Mutations at the interface between a minibinder and archease

The target was archease, a bacterial protein, with this sequence: MAGQKRSARGSLVNFRFLEHTADMGLEVTGATLEDLFLHAAEGLRKMILGEIPAGSPDREERITLAGEDVEELLVTWLNELLFLFETRRFVPLTFGIKRIGREELTALVGGTTFAEGRFRVLREVKAVTYHLLTVEKKNRGWRARLYVDL

The starting design was a 71-residue minibinder: LEEFRKRKSEPGGKWRVRVAVHELVDGEFRYAEILRQRERTKEAADRFAEEVARALGPDYVVIYQSFVKQR

Co-folded model of the target and the binder:
Amino acid sequence: MAGQKRSARGSLVNFRFLEHTADMGLEVTGATLEDLFLHAAEGLRKMILGEIPAGSPDREERITLAGEDVEELLVTWLNELLFLFETRRFVPLTFGIKRIGREELTALVGGTTFAEGRFRVLREVKAVTYHLLTVEKKNRGWRARLYVDL
Amino acid sequence: LEEFRKRKSEPGGKWRVRVAVHELVDGEFRYAEILRQRERTKEAADRFAEEVARALGPDYVVIYQSFVKQR
């Protein structure tokens, strides 16, 4: 049985369990929607891998997505990059966004294969979530805030 | 898959679910589409995603989230 009330008399307790839904957040800005999505992808990559070595892509992945709004599109974009990392060991290096609107995205992402000794996983990200997700159009561009499960 | 695309959401449901469907193509799972539903409970939202996964079989992988939109 996880987590119980610790004190019936209101005395101090030595510990208590806390409920968490997300461990880490990312705030992103971009002058355009394209920049926002590019910067979000770079942020996710840095969250997972930290600084990465310089290198030219030797792989390419085409990503074509639809969403009902920009929030869904952003989460789907980032979760697709995470999916490619997890299932194909794909480390994105370049983000060639070919078409983007509030409801669609087509990108050609250049990258390379994860290799032990060349890259190091700093954080295991399980998912990019809808928790507290915001995407806002500002006078000077775009801002998004999102959270990931670790 | 077509039946899930056309399934009507529950009116007034607060729980949303998004199911990202990936299809096996040439030995690799590739993003195919995202399915959407609204339900009155989290359990019903998760059940929609589980139903999709079960109906699609081994040539598909689904990744899903259920959530209530903030505010």
């Amino acid at each position: 049985m996880a987590g119980q009330k610790r004190s019936a008399r209101g005395s101090l307790v030595n510990f208590r369990f806390l409920e968490h839904t997300a461990d880490m957040g990312l705030e992103v800005t971009g002058a355009t929607l394209e920049d926002l999505f590019l910067h979000a992808a770079e942020g996710l990559r840095k969250m997972i891998l930290g600084e990465i070595p310089a290198g030219s892509p030797d792989r390419e992945e085409r990503i074509t997505l639809a969403g009902e709004d920009v929030e869904e599109l952003l989460v789907t974009w980032l979760n697709e990059l995470l999916f490619l990392f997890e299932t194909r060991r794909f480390v994105p290096l370049t983000f060639g966004i070919k078409r983007i609107g509030r409801e669609e995205l087509t990108a050609l992402v250049g990258g390379t294969t994860f290799a032990e000794g060349r890259f190091r996983v700093l954080r295991e990200v399980k998912a990019v979530t809808y928790h507290l997700l915001t995407v806002e159009k500002k006078n000077r561009g775009w801002r998004a805030r999102l959270y990931v499960d670790l | 898959l077509e039946e899930f695309r056309k399934r009507k959401s529950e009116p007034g449901g607060k729980w949303r679910v998004r199911v990202a469907v990936h299809e096996l193509v040439d030995g690799e799972f590739r993003y195919a589409e995202i399915l959407r539903q609204r339900e009155r409970t989290k359990e019903a939202a998760d059940r929609f995603a589980e139903e999709v996964a079960r109906a699609l079989g081994p040539d598909y992988v689904v990744i899903y989230q259920s959530f209530v939109k903030q505010r």

The site on the target combined helical residues, including E72, T76, N79, E80, F83, E86 and R88, with two stretches of strand and loop, T64 to D69 and V128 to Y130. It was rich in acidic side chains, with the aromatic rings of F83 and Y130 offering surfaces to pack against. The binder faced it with three strands. All structures and outcomes described here came from a computational model and remain untested predictions. Each variant was made by mutating the binder in the best design so far, and was compared with that design.

1. The mutations E28S and R36N, both in the second strand, made predicted binding far weaker. In the starting design, binder E28 formed a salt bridge with target R88, while binder R36 paired with target E68 and E72. The variant could not be placed reliably on the target. Replacing both charges with short, neutral side chains was a plausible cause, although their shares could not be separated.

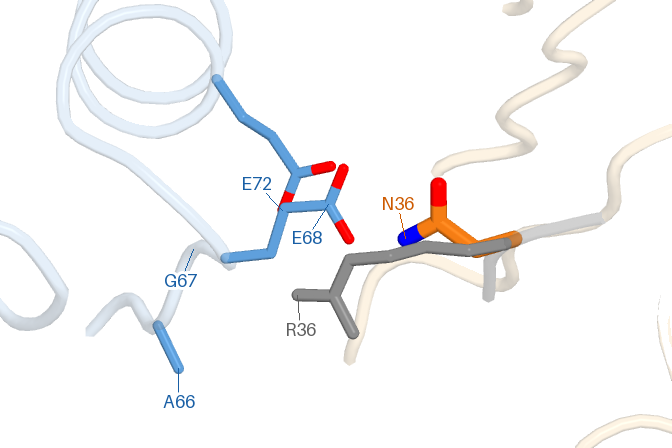
R36N near target E68 and E72, with the variant overlaid on the earlier design's pose, the old side chain in gray, the new one in orange and target residues in blue. In every panel, a dashed line is a polar contact in that particular model; the text counts only contacts that most of the models share.

2. A variant carrying F29I and R30Q, neighbors in the second strand, ranked far lower. Binder F29 had rested against target F83 and made a backbone hydrogen bond to target R88, whose positive charge lay close to binder R30. No dependable complex emerged. The loss of the aromatic ring may have outweighed any relief from charge repulsion.

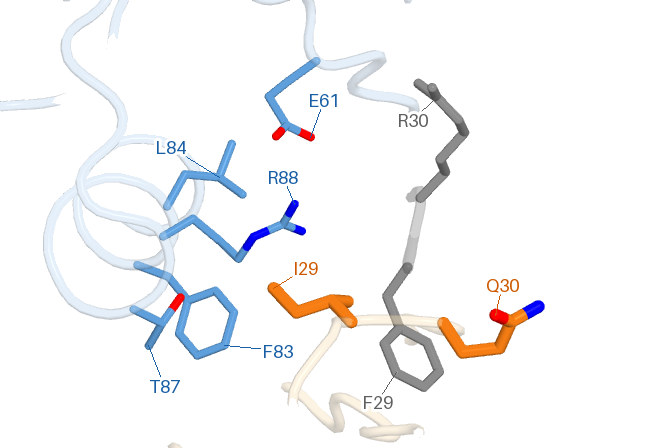
F29I and R30Q beside target F83, T87 and R88.

3. Combining R36H, Q65M and Q70V produced a large predicted loss. Besides the salt bridges of binder R36, these mutations affected Q65 in the third strand, which had hydrogen-bonded to the backbone of target V128 and Y130, and the loop residue Q70, which had touched target L132. Histidine is mostly uncharged and methionine lacks an amide, but the variant's position was too uncertain to show what replaced those contacts.

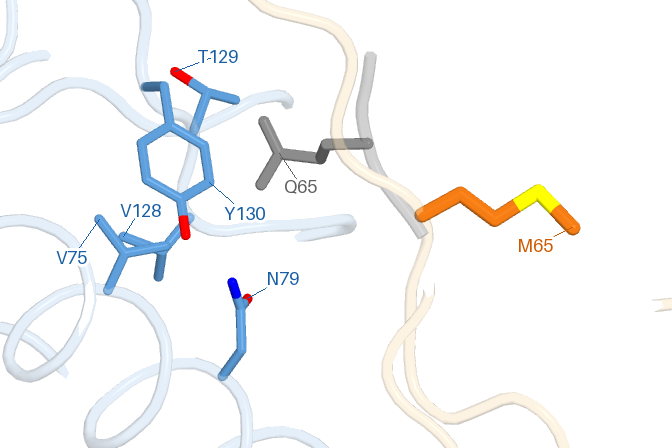
Q65M near target V128, T129 and Y130, overlaid on the earlier design's pose.

4. Together, D59N and I63R were predicted to boost binding. In the third strand, binder I63 had packed against target F83. Arginine kept that contact and added a salt bridge to target E86, as suits a side chain with a long aliphatic stem and a charged tip. Binder loop position 59 made no lasting contact before or after, so I63R was the likelier contributor, though it was not tested alone. Both mutations were carried forward.

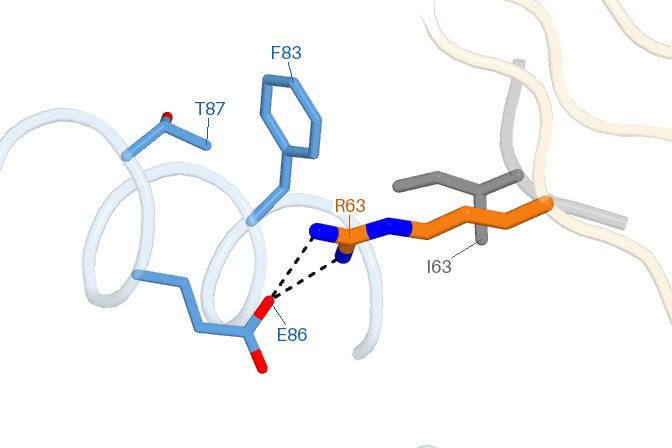
I63R beside target F83, E86 and T87.

5. With R63Y and F67I in the third strand, predicted affinity was lower. The new tyrosine lay against target N79 and F83 and hydrogen-bonded to E86 and the F83 backbone, but could not form a salt bridge. Binder F67 had packed against target Y130, whereas isoleucine found no stable partner. Contacts also shifted elsewhere: binder R16, for example, paired with target E68, while binder F29 and V61 left target F83. The new interactions apparently did not repay those lost.

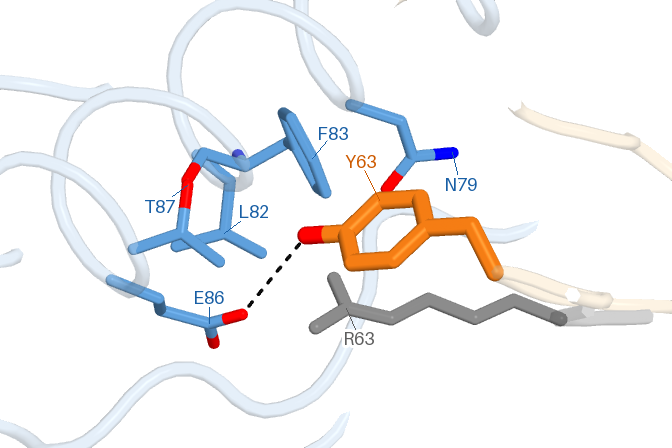
R63Y among target N79, F83 and E86.

6. H22W in the first strand and Q65L in the third were predicted to diminish binding greatly. Binder H22 had hydrogen-bonded to target E80 and leaned on target F83. No reliable arrangement was found for the variant. Tryptophan may have been too bulky, and leucine could not reproduce the glutamine's hydrogen bonds to the target backbone.

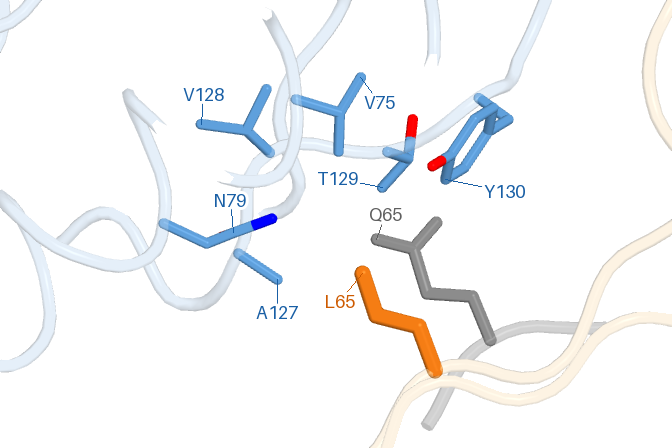
Q65L near target V128, T129 and Y130.

7. The variant with R16K and R63M ranked lower. In the first strand, lysine turned a glancing contact with target E68 into a salt bridge. Methionine still packed against target F83 but gave up the bridge to E86, and binder V61 lost touch with F83. As in variant 5, the result suggested that the charge at binder position 63 was useful beyond its packing.

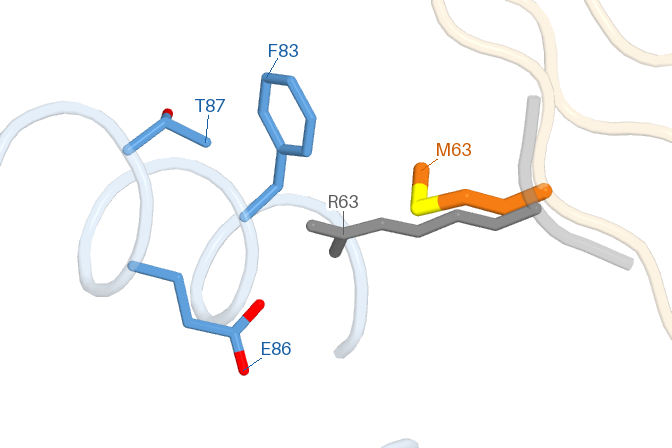
R63M beside target F83, E86 and T87.

8. E28S and Q65S left predicted binding essentially unchanged. Binder S28 only grazed target R88, and binder S65 kept contact with target Y130 without the former backbone hydrogen bonds. Those bonds and the R88 salt bridge therefore seemed dispensable here, which cast suspicion on R36N in variant 1. The mutations were not retained.

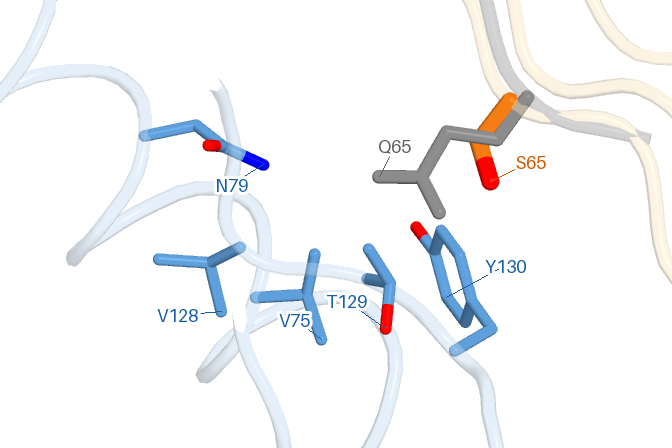
Q65S near target V128, T129 and Y130.

9. Pairing R16A with R36N made predicted affinity much lower. Binder position 16 hardly met the target with either side chain. At position 36, however, salt bridges to target E68 and E72 gave way to faint contacts. Binder R18 also lost its bridge to E68, and binder I34 and Q70 parted from target E72 and L132, respectively. A long, positive side chain at position 36 probably helped hold the binder against this acidic patch.

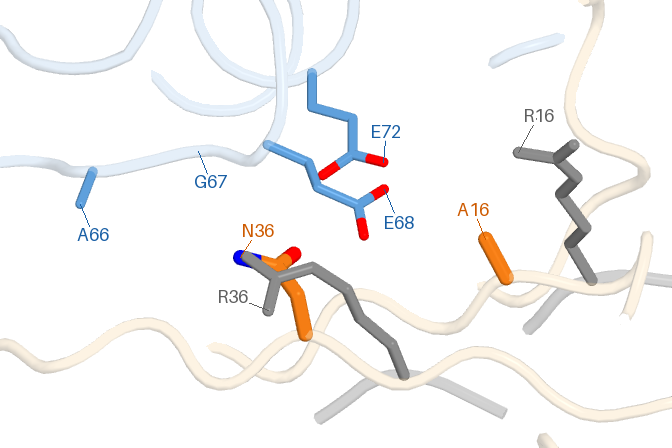
R36N and R16A near target A66, G67, E68 and E72.

10. H22Y, V61L and Q65E together ranked far lower. Binder H22 and third-strand V61 had both touched target F83, while binder Q65 had bonded to the target backbone. The variant had no trustworthy placement. A glutamate facing backbone carbonyls on an already acidic surface could have been unfavorable, but the three effects were not separable.

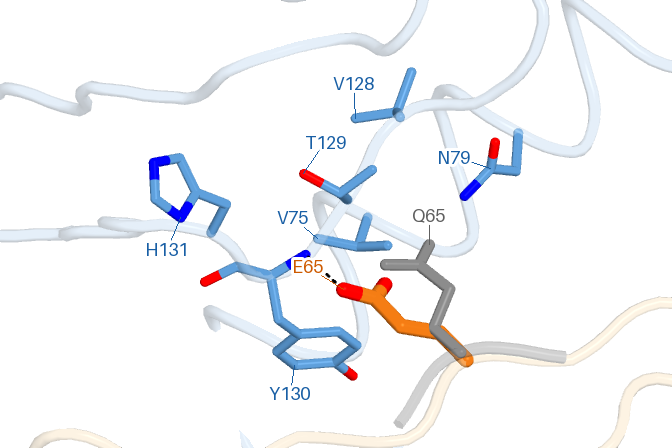
Q65E near target N79, V128 and Y130.

11. E28D with Q65F brought a large predicted loss. The shorter aspartate still touched target R88 but no longer formed a salt bridge. Phenylalanine exchanged the backbone hydrogen bonds for packing across target A127, T129 and Y130. Since variant 8 had tolerated losing the same polar interactions, a bulky ring at binder position 65 was the more plausible difficulty.

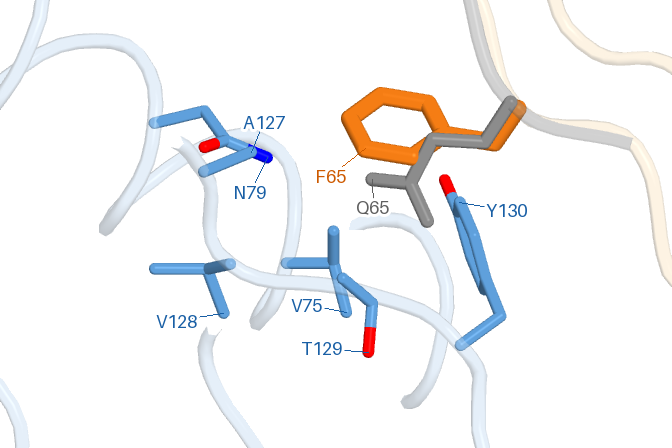
Q65F beside target A127, T129 and Y130.

12. With A20Y, Y31F and E39Y, predicted binding was stronger. In the first strand, binder A20 had made no lasting contact, whereas tyrosine reached target T76 and hydrogen-bonded to target Y130. In the second strand, binder F31 preserved the packing against target L65 and T76, and position 39 still had no steady partner. Filling unused space at position 20 was the simplest explanation, although no variant isolated it. All three mutations entered the best design so far.

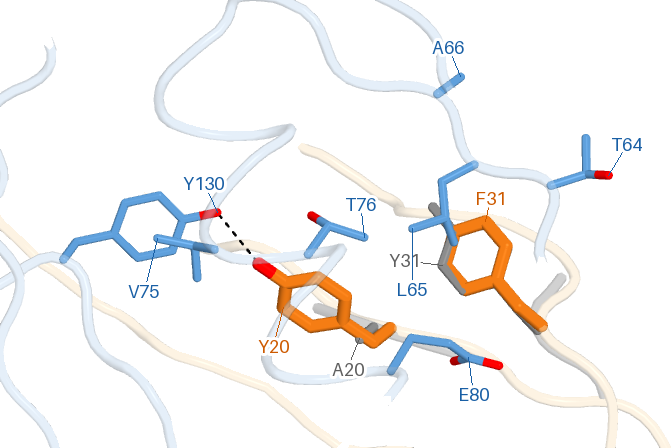
Y31F and A20Y among target L65, T76 and Y130.

13. The reversion F31Y, combined with R63Q, ranked far lower. Binder F31 had lain against target L65 and T76, and binder R63 against target F83 and E86, but the new contacts could not be established. Tyrosine at position 31 had been accommodated earlier, so losing the charge at position 63 seemed the likelier cause, though the restored hydroxyl might have fitted poorly with binder Y20 present.

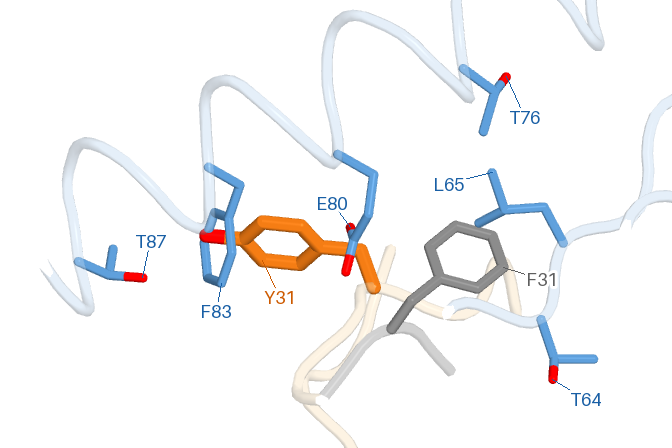
F31Y near target L65, T76 and E80, overlaid on the earlier design's pose.

14. H22Y and R40K gave a predicted gain. Tyrosine kept the contact with target F83 but lacked the histidine's hydrogen bond to target E80, while binder loop position 40 had no steady contact in either form. Elsewhere, binder Y20 gained a hydrogen bond to target T76, and binder K69 paired with target D69. Binder F31 and V61 lost their packing against T76 and F83, respectively. The mutated residues' own contacts did not explain the gain, which may have reflected a resettling of the interface. Both mutations were kept.

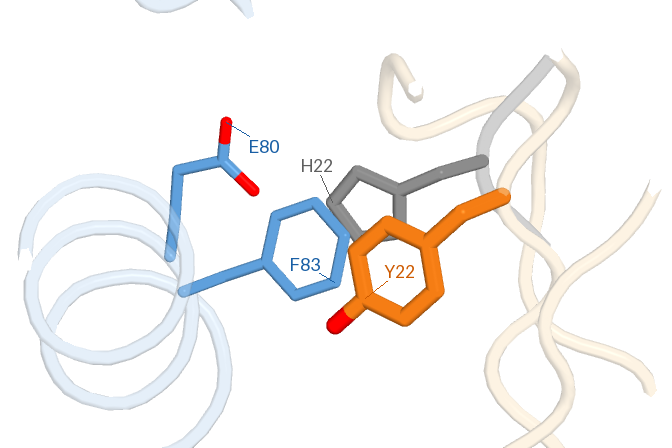
H22Y beside target E80 and F83.

15. Y20D and Y22F were predicted to diminish binding sharply. Binder Y20 had hydrogen-bonded to target T76 and Y130, and binder Y22 had rested on target F83. Although no reliable complex was obtained, aspartate seemed the more disruptive change, since it removed a ring and brought negative charge near target E72 and E80. Y22F removed only a hydroxyl.

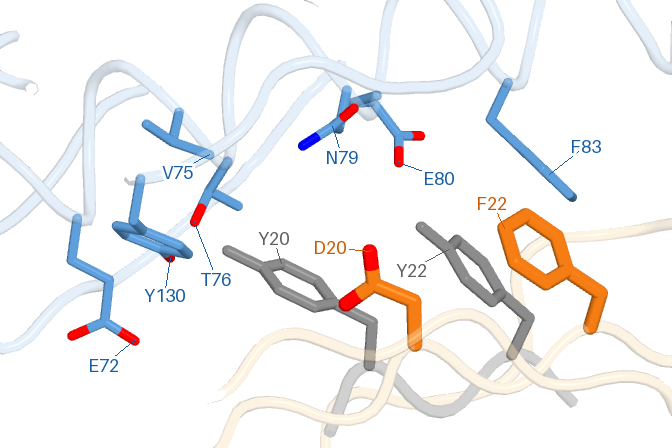
Y20D and Y22F among target T76, E80, F83 and Y130.

16. Predicted affinity for the Y20F, Y22W and R36Y variant was far lower. These mutations removed the hydroxyl that had bonded to target T76 and Y130, enlarged the ring beside target F83, and eliminated the charge facing target E68 and E72. Any of them could have contributed, and the binding geometry remained unresolved.

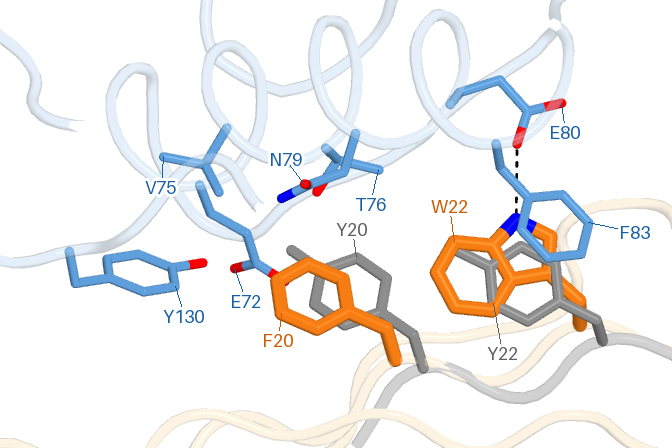
Y20F and Y22W among target T76, E80, F83 and Y130.

17. E28W and Q65Y made predicted binding much weaker. Tryptophan lay against target R88 without the former salt bridge. Tyrosine packed against target A127, T129 and Y130 and hydrogen-bonded to target N79 instead of the backbone. As in variant 11, an aromatic residue at binder position 65 seemed poorly suited despite its contacts, although position 28 had changed both times.

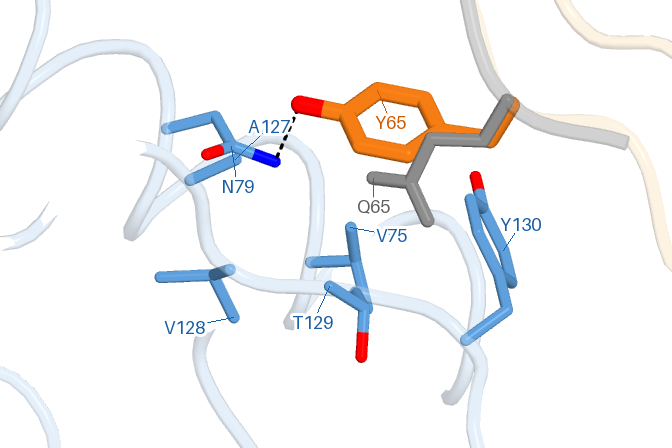
Q65Y among target N79, A127, T129 and Y130.

18. R18M and F31T led to a large predicted loss. In the first strand, binder R18 had formed salt bridges with target E68 and E72, whereas methionine merely packed against E72 and Y130. At binder position 31, threonine traded hydrophobic contact with target L65 for a hydrogen bond to target E80. Binder R36 also lost its bridge to E68, and new bridges from binder R16 to target D69 and E72 apparently did not compensate.

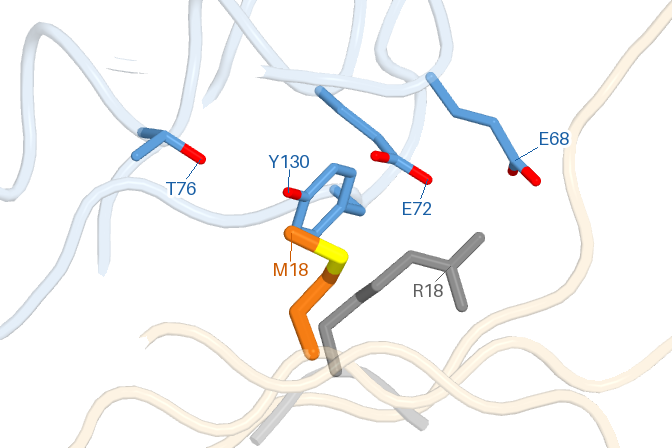
R18M near target E68, E72 and Y130.

The best design overall was variant 14, which carried A20Y, H22Y, Y31F, E39Y, R40K, D59N and I63R. It ranked far higher than the starting design, and its interface was predicted with confidence.

Its sequence was: LEEFRKRKSEPGGKWRVRVYVYELVDGEFRFAEILRQRYKTKEAADRFAEEVARALGPNYVVRYQSFVKQR

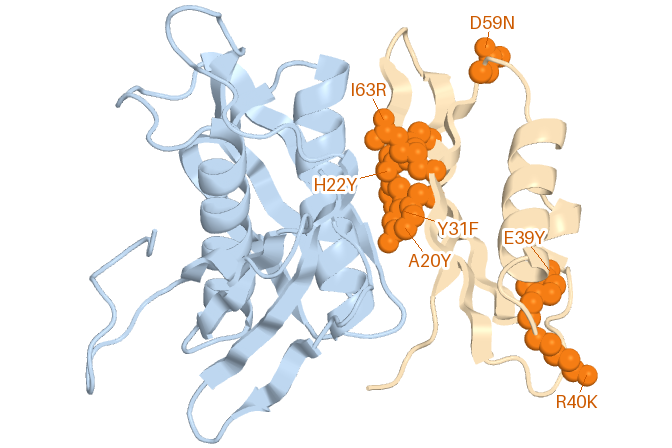
The final complex, with the target in pale blue, the binder in pale orange and side chains that differ from the start as orange spheres.

Because every variant combined mutations, the preferences of single positions remained inferences. The predictions favored long, positive side chains facing the target's acids: binder R18 and R36 against target E68 and E72, and binder R63 lying across target F83 to reach E86. They also favored aromatic packing, with binder Y22 and F29 on target F83, binder F31 on target L65 and binder F67 on target Y130. A tyrosine at binder position 20 supplied both a ring and hydrogen bonds between target T76 and Y130.

Binder position 65 appeared to suit a neutral, polar side chain of modest size, such as glutamine or serine, while the salt bridge from binder E28 seemed optional. The predictions disfavored variants that neutralized arginine 18, 36 or 63, removed the interface rings, or placed aspartate at position 20, tryptophan at position 22, or a hydrophobic, aromatic or acidic residue at position 65.